Nanobody variants against a Drosophila cap methyltransferase

The target was the RrmJ-type SAM-dependent 2'-O-methyltransferase domain of cap-specific mRNA (nucleoside-2'-O-)-methyltransferase 1 from Drosophila melanogaster.

Target sequence: IFLNRAAVKMANIDSMCNFMFTNPRDPAGQTLVAPDELLYFTDMCAGPGGFSEYVLYRKSWEAKGFGFTLRGANDFKLEKFFAASPESFDTFYGVKEDGNIFDESNQDSLNEYIRMHTPQGVHFAMADGGFSVEGQKNIQEILSKQLYLCQFLTALKILRPNGSFVCKVFDLFTPFSVGLVYLMYKCFQQIAIIKPNSSRPANSERYLVCKYKR

The site combined helix, strand and loop surfaces, and the binder was a 124-residue nanobody (VHH).

Starting nanobody sequence: EVQLVESGGGVVQPGGSLRLSCAASGFTSPPEVMYWYRQAAGIERELIASIDIEGRTYYVDSVKGRFTISRDNSENTMYLQMNSLRAEDTGLYYCAALTFDRETENLYGVKFYWGQGTLVTVSS

In silico complex, binder last:
């Protein structure tokens, strides 16, 4: 049972994508997770970690996650994860210990930490593309563009060949969003969009799914 | 075969006007967004304007007020009306298109397509 709307959402996304995140395959259809290998993933979303909760629920002891987000109110809420194994999910906050993804040294130290556990990199990475904007709009718009860029760059650093990336996006039509999608189009063999049903097109959120990193 | 073919480029004096066209063919559904990019010598391509399937537009600051993008979905053609041209507008102008091709009920494949470009030269 998921206690978090984000976990239910990720379960739906994985299902819509034929379980490409929890059962990833290469373009030829062969499993990406080697025999006796864990499913490795990184969660760069703002807490509390609902996407990771889904992955660990489905894969149990067969997965290892690396969480990276700001310390504080939007941090991972690990006490709400099912408690099968604390070894299955590491929170890592970078060399600066603050979870600031804008800092390249934090990005690089996260990559190094991941590569110590899995030299080829992770099978997939997840990001939500922003901060909560309710009640805290004073700095959000500028930082959202930088956040998207830094999350994408970090994903490119940590993903293995044929690894996948999923990110929540709100606007696919501005020069910034188009440039970002085009950049990912060049870095992955396939790009897809998930369009959830919505009665209000102006409020529709979308998920950018990037498959098979080159 | 999907094709984007630009036309309308040429040589024009500063302050002059040109109208570029991009004919799109071979698409199974109209592109979700169409774009004009510009590439000056020694510089990477830059997005200058976009228009989505519903007619919403965007312009970068350097062309806002001077350029107008429009789209005729019945002829599957996009236009760029370029007025008050300046020497810095010289470059190769590319049409581009973003498509959402339905793969499942809620999942759409995303593809980018590029034209070959049409040259615009602004000189006295």
């Amino acid at each position: 049972i998921f206690l978090n709307r984000a976990a239910v959402k990720m379960a739906n996304i994985d299902s819509m994508c034929n379980f490409m995140f929890t059962n990833p395959r290469d373009p030829a259809g062969q499993t990406l997770v080697a025999p006796d290998e864990l499913l490795y993933f990184t969660d760069m979303c703002a807490g509390p970690g609902g996407f990771s909760e889904y992955v660990l629920y489905r894969k149990s002891w067969e997965a290892k996650g690396f969480g990276f987000t700001l310390r504080g109110a939007n941090d991972f809420k690990l006490e709400k994860f099912f408690a099968a194994s604390p070894e299955s999910f590491d929170t890592f906050y970078g060399v600066k210990e603050d979870g600031n993804i804008f800092d390249e040294s934090n990005q690089d130290s996260l990559n190094e930490y991941i590569r110590m556990h899995t030299p080829q990199g992770v099978h997939f990475a997840m990001a939500d593309g922003g901060f909560s904007v309710e009640g805290q709009k004073n700095i959000q718009e500028i930082l959202s563009k930088q956040l998207y860029l830094c999350q994408f760059l970090t994903a490119l650093k940590i993903l293995r060949p044929n690894g996948s990336f999923v990110c929540k996006v709100f606007d696919l039509f501005t020069p910034f969003s188009v440039g970002l999608v085009y950049l990912m189009y060049k870095c992955f063999q396939q790009i897809a969009i998930i369009k959830p049903n919505s009665s209000r097109p102006a409020n529709s959120e979308r998920y950018l799914v990037c498959k098979y990193k080159r | 075969e999907v094709q984007l073919v630009e036309s309308g480029g040429g040589v024009v004096q500063p302050g002059g006007s040109l109208r570029l066209s991009c004919a799109a063919s071979g698409f199974t559904s109209p592109p979700e967004v169409m774009y004009w990019y510009r590439q000056a010598a020694g510089i990477e391509r830059e997005l200058i304007a976009s228009i989505d399937i519903e007619g919403r537009t965007y312009y970068v600051d350097s062309v806002k007020g001077r350029f107008t993008i429009s789209r005729d979905n019945s002829e599957n053609t996009m236009y760029l009306q370029m007025n008050s041209l300046r020497a810095e507008d010289t470059g190769l102008y590319y049409c581009a298109a973003l498509t959402f091709d339905r793969e499942t009920e809620n999942l759409y494949g995303v593809k980018f397509y590029w034209g070959q470009g049409t040259l615009v030269t602004v000189s006295s």

On the target, the site included a loop bearing Leu172 and Phe173, a helix running through Pro175 and Tyr185, and a strand spanning Ile191 to Lys195. Residues are numbered sequentially along each chain, not by an antibody scheme. All structures and binding effects here were computed from modelled interfaces, not measured. Each design was made from the running best and compared with it, beginning with the starting nanobody.

1. Three CDR3 mutations, Asn106 to Met, Tyr108 to Ile and Gly109 to Leu, were together predicted to impair binding severely. Asn106 and Tyr108 had made main-chain hydrogen bonds with target Lys195 and Ile193, respectively, and the Tyr108 ring had rested against Lys195. Gly109 had only grazed the strand. The variant could not be placed reliably on the target, so neither the cause nor the responsible mutation was clear, and all three were dropped.

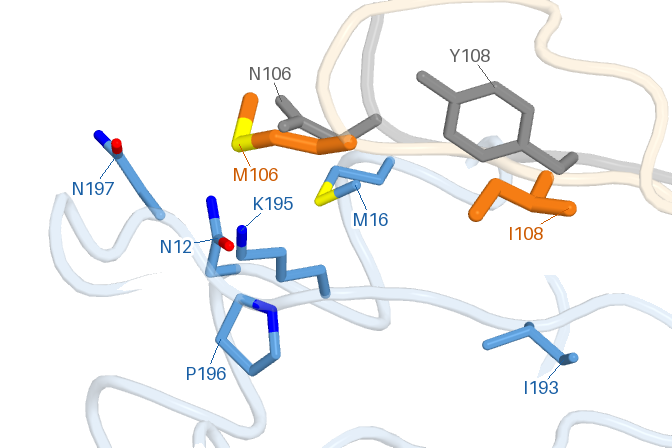
Binder Asn106 to Met and Tyr108 to Ile near target Met16, Ile193 and Lys195, with old side chains gray, new ones orange and target residues blue. The close-ups each come from a single predicted structure, whose polar contacts are dashed; the text goes by what most predictions agree on, which may be fewer bonds.

2. Gly109 to His, alone in CDR3, was predicted to diminish binding, though with some doubt. Like glycine, histidine scarcely met target Ile191 and Ala192, while binder Phe100 and Tyr108 lost their packing against target Lys195. The larger residue may have shifted the loop without adding a useful contact of its own. Glycine stayed.

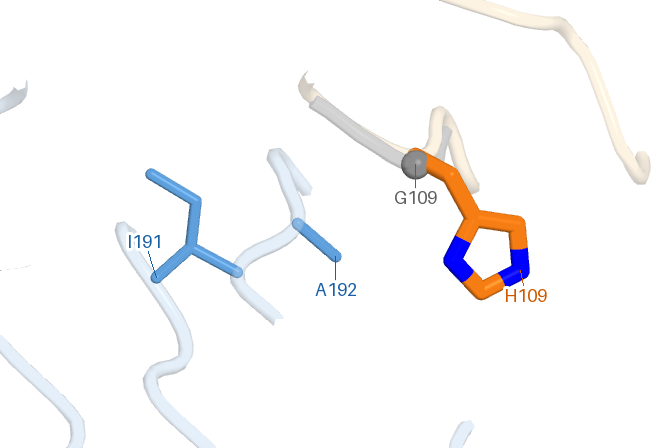
Binder Gly109 to His beside target Ile191 and Ala192.

3. Changing CDR3 Phe112 to Tyr was predicted to diminish binding sharply. Phenylalanine had sat among Val178, Val181, Tyr182 and Tyr185 of the target helix, whereas the tyrosine variant had no dependable pose. The residues differ only by a hydroxyl, which suggested that this largely hydrophobic patch lacked either room or a hydrogen-bond partner for it. Phe112 was retained.

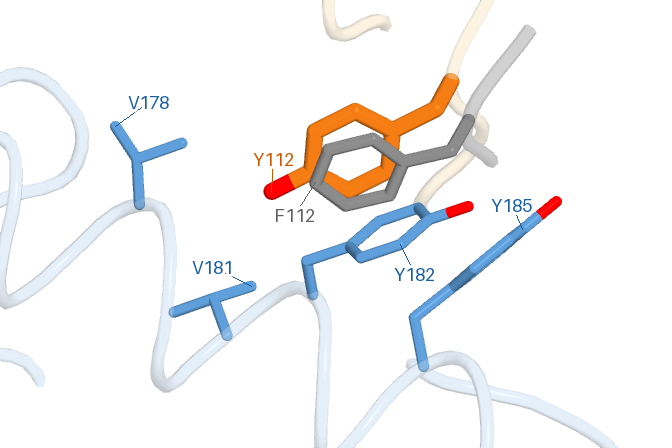
Binder Phe112 to Tyr with target Val178, Val181, Tyr182 and Tyr185.

4. In CDR2, Tyr58 to Ile was predicted to impair binding. Tyrosine had lain against target Pro175, and with isoleucine the nanobody's placement became uncertain. Aromatic faces pack well on proline rings, an arrangement that a branched aliphatic side chain may have been unable to reproduce. The running best was unchanged.

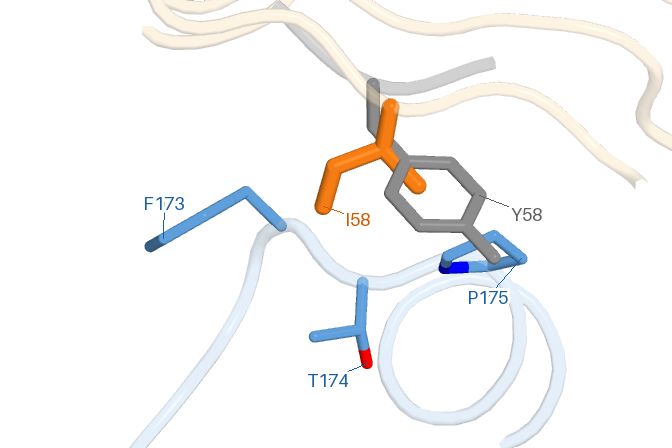
Binder Tyr58 to Ile near target Phe173, Thr174 and Pro175.

5. Tyr58 to Val, at the same CDR2 position, was predicted to diminish binding as well. Again no trustworthy pose replaced the one in which tyrosine met target Pro175. Together with the isoleucine result, this implied that hydrophobicity alone was insufficient and that tyrosine's reach or flat ring mattered. Tyr58 remained.

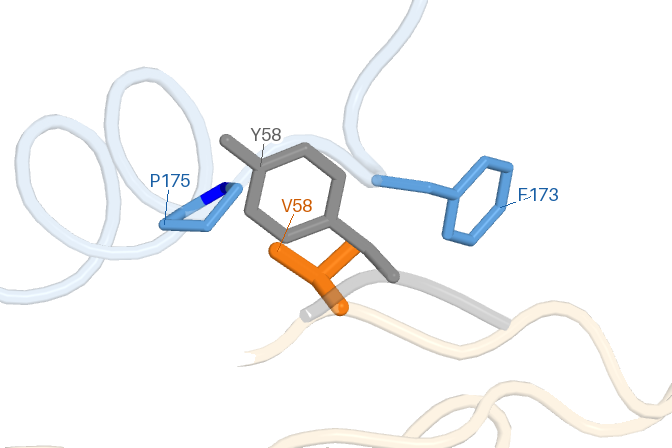
Binder Tyr58 to Val near target Phe173 and Pro175.

6. A design combining Val33 to Tyr in CDR1 with Tyr108 to Phe and Val110 to Ile in CDR3 was predicted to improve binding. Tyr33 kept valine's contact with target Phe173 and also reached Leu172, packing against it and hydrogen bonding to its backbone. Phe108 left target Ile193 and Lys195 for a patch that included Cys17, Met20, Ala192 and Val209. Ile110 still covered target Ile191 through Ile193, but the main-chain bonds from binder positions 106, 108 and 110 to the strand were lost, as was the contact of binder Phe100 with target Lys195. Added hydrophobic packing may have outweighed those losses, though no single mutation could be credited. This design became the running best.

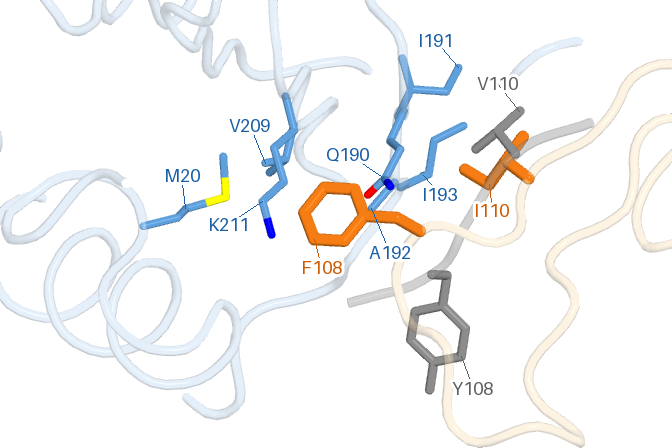
Binder Tyr108 to Phe and Val110 to Ile, with the old binder laid onto the new pose, near target Met20, Ile191, Ala192, Ile193 and Val209.

7. Mutating CDR1 Tyr33 to Glu was predicted to impair binding greatly. Tyrosine had covered target Leu172 and Phe173, while the glutamate variant gave no reliable picture of the complex. A plausible reason was the cost of removing water from a carboxylate beside those nonpolar side chains. The mutation was discarded.

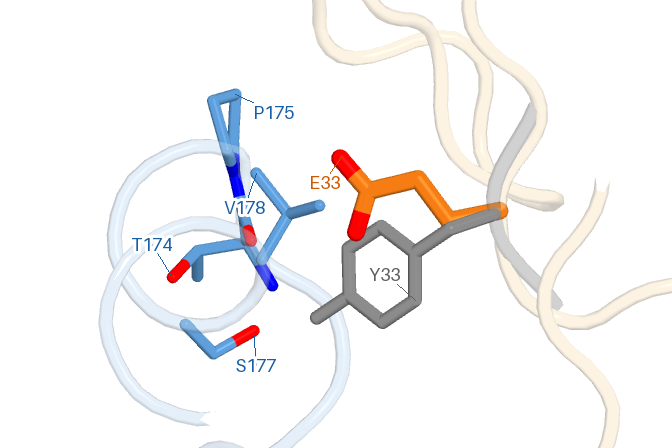
Binder Tyr33 to Glu, with the old binder laid onto the new pose, near target Thr174, Pro175, Ser177 and Val178.

8. Asp52 to Ser in CDR2 was predicted to diminish binding. Both residues packed against target Phe173. Elsewhere, binder Phe100 gained contact with target Leu172, and binder Trp114 gained packing and a hydrogen bond with target Tyr182. These contacts did not explain the result, and Asp52 was kept.

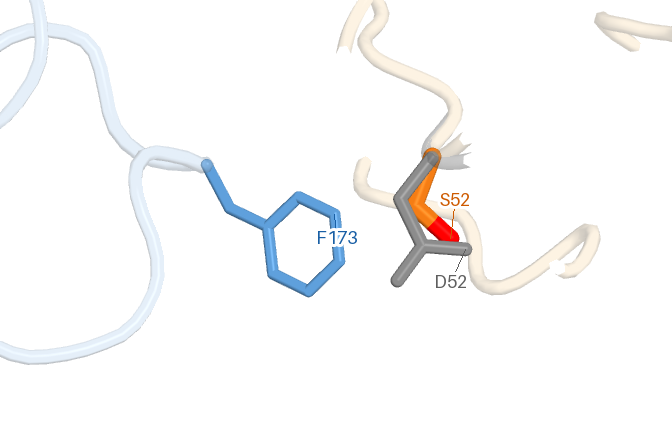
Binder Asp52 to Ser beside target Phe173.

9. With CDR3 Phe100 changed to Tyr, binding was predicted to stay about the same. Packing against target Ile193 gave way to a hydrogen bond with its backbone, while binder Ile110 and Phe112 lost packing against target Ile191 and Tyr185, respectively. The polar gain may have roughly offset the nonpolar losses. Tyrosine was not carried forward.

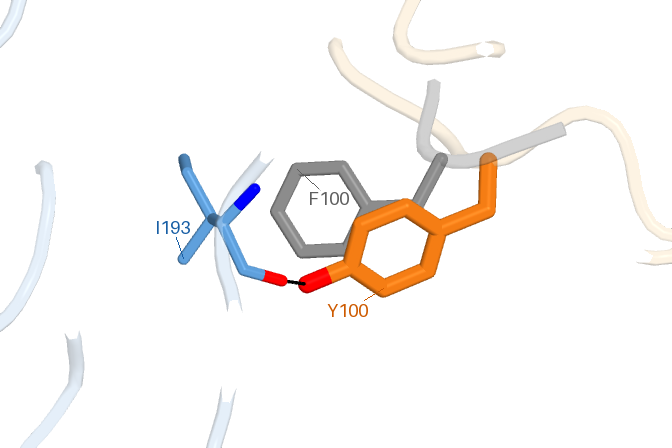
Binder Phe100 to Tyr beside target Ile193.

10. Tyr33 to Val in CDR1, joined by Phe100 to Leu and Gly109 to Asn in CDR3, was predicted to boost binding greatly. Valine lacked tyrosine's hydrogen bond but still contacted target Leu172 and Phe173. Leu100 only brushed target Lys195, where phenylalanine had packed against Ile193. Unlike glycine, Asn109 lay against target Gln190 and hydrogen bonded to it, a pairing that suits amide side chains. Binder Asn106 regained its main-chain bond to target Lys195 and touched Met16, and binder Leu98 met target Leu172. Meanwhile, binder Phe108 left target Cys17 and Met20, and binder Arg56 lost a salt bridge to target Asp171. CDR3 appeared to have settled back along the strand, although the mutations' contributions could not be separated. All three entered the running best.

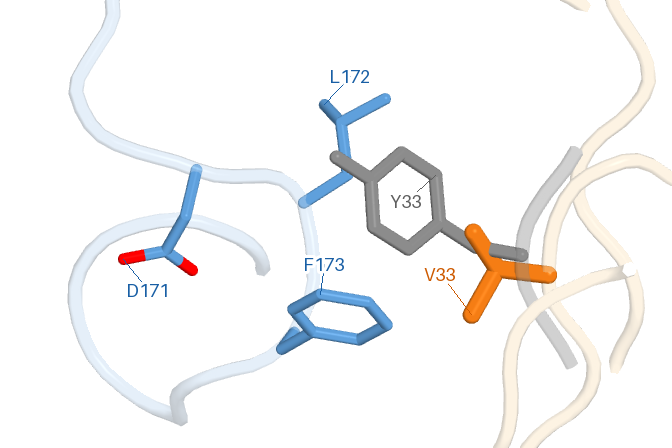
Binder Tyr33 to Val with target Asp171, Leu172 and Phe173.

11. Together, Ser50 to Val in CDR2 and Leu107 to Asp and Phe112 to Met in CDR3 were predicted to diminish binding drastically. Ser50 had hydrogen bonded to the backbone of target Phe173, Leu107 had rested on target Ala192, and Phe112 had engaged the target helix. The variant's position could not be established with confidence. Losing a hydroxyl, adding charge at a nonpolar contact or removing an aromatic ring could each have contributed. None was adopted.

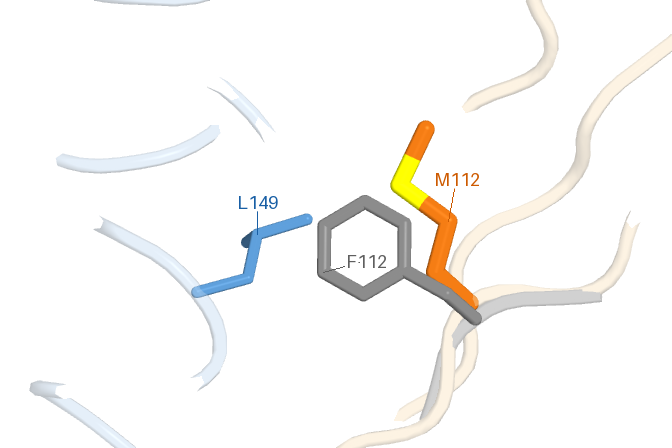
Binder Phe112 to Met, with the old binder laid onto the new pose, near target Leu149.

12. The CDR2 mutation Ile51 to Asp was predicted to improve binding slightly. Isoleucine had made only glancing contact with target Phe173, and aspartate made no persistent contact with the target, so the interface offered no clear explanation. Asp51 was carried into the running best.

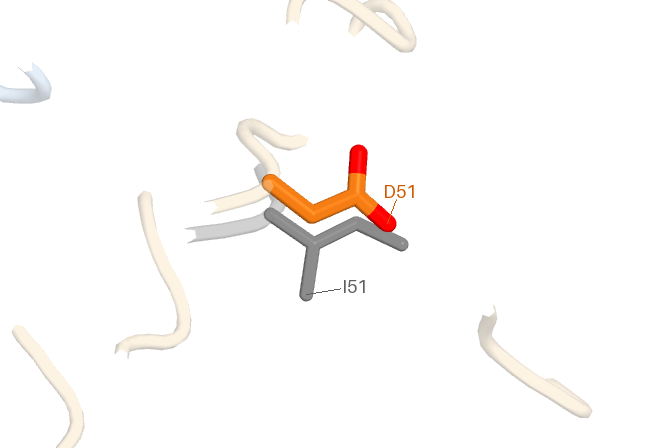
Binder Ile51 to Asp, with no target residue close enough to be drawn.

13. Asn106 to Met, Lys111 to Met and Phe112 to Trp, all in CDR3, were predicted to impair binding severely. Met106 kept the main-chain pairing with target Lys195 and spread onto Pro196 and Asn197, but lacked asparagine's side-chain bond to the Lys195 backbone. Position 111 lost its faint contact with target Tyr185. Trp112 stayed on the target helix but lost the packing against Val181 and the backbone hydrogen bond to Tyr185. Extra packing elsewhere apparently could not compensate for the missing bonds or a poorer ring fit, and the running best stood.

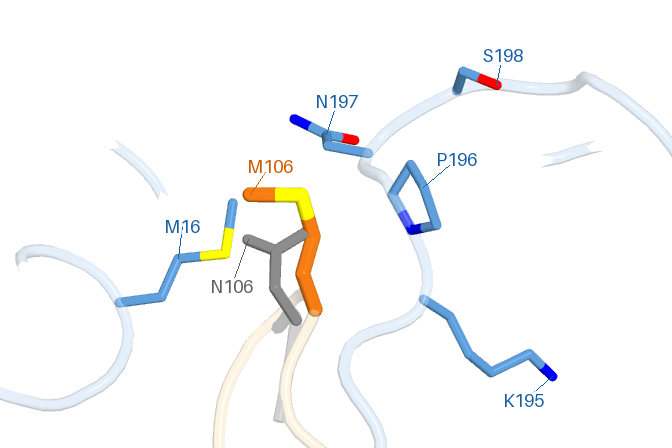
Binder Asn106 to Met among target Met16, Lys195, Pro196 and Asn197.

14. Another CDR3 combination, Thr104 to Ile, Asn106 to Thr and Phe108 to Trp, was predicted to diminish binding greatly. Position 104 went from no stable contact to merely skimming target Met16. Trp108 reproduced phenylalanine's main-chain bond to target Ile193 and its packing against Lys195. Thr106 kept its main-chain bond but lost the contact with target Met16 and the side-chain bond to the Lys195 backbone. Binder Leu100 came off target Ile193, and binder Phe112 and Trp114 lost hydrogen bonds to the helix. New salt bridges from binder Glu32 and Glu54 to target Lys195 and Arg200, respectively, seemed insufficient to offset these losses. The design was set aside.

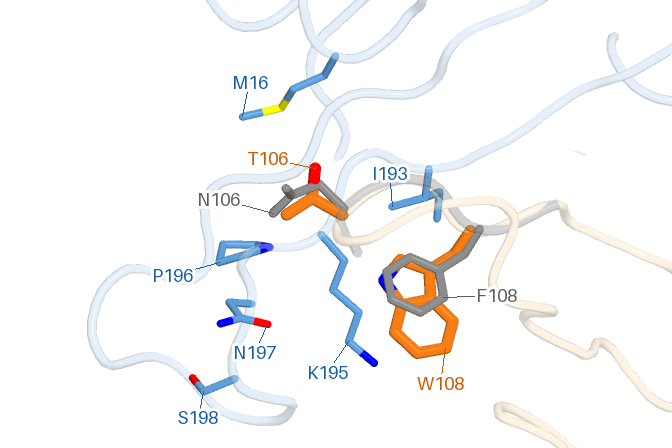
Binder Asn106 to Thr and Phe108 to Trp near target Met16, Ile193, Lys195 and Pro196.

The best design overall was design 12, which was predicted to bind far better than the start. It differed from the start by Ile51 to Asp, Phe100 to Leu, Tyr108 to Phe, Gly109 to Asn and Val110 to Ile.

Final nanobody sequence: EVQLVESGGGVVQPGGSLRLSCAASGFTSPPEVMYWYRQAAGIERELIASDDIEGRTYYVDSVKGRFTISRDNSENTMYLQMNSLRAEDTGLYYCAALTLDRETENLFNIKFYWGQGTLVTVSS

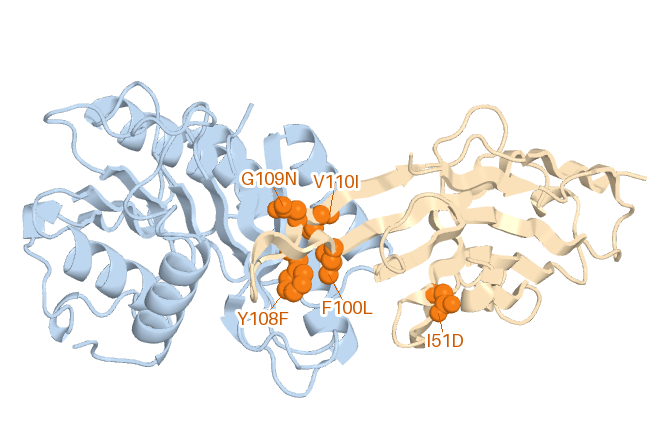
The whole final complex, with the target pale blue, the binder pale orange and the side chains that differ from the start as orange spheres.

Along the target strand, the predictions favored a CDR3 whose main chain paired through binder positions 106, 108 and 110 with target Lys195, Ile193 and Ile191. The preferred side chains were asparagine at 106, which added a bond to the target backbone, and hydrophobic Leu107, Phe108 and Ile110. Leu100 and Asn109 were also favored, although these preferences all came from combined mutations.

At the target helix, the predictions favored phenylalanine at binder position 112, against Val178, Val181, Tyr182 and Tyr185, and tyrosine at binder position 58, over Pro175. Around target Leu172 and Phe173, they favored an uncharged packing residue, valine or tyrosine, at binder position 33, with binder Tyr35 and Ser50 bonding to the target backbone and Asp52 retained.

The single binder mutations disfavored in the predictions were Phe112 to Tyr, Tyr33 to Glu, Tyr58 to Ile or Val, Asp52 to Ser and, less certainly, Gly109 to His. Every design that replaced binder Asn106 or Phe112 was predicted to bind far more weakly, even when it gained contacts elsewhere.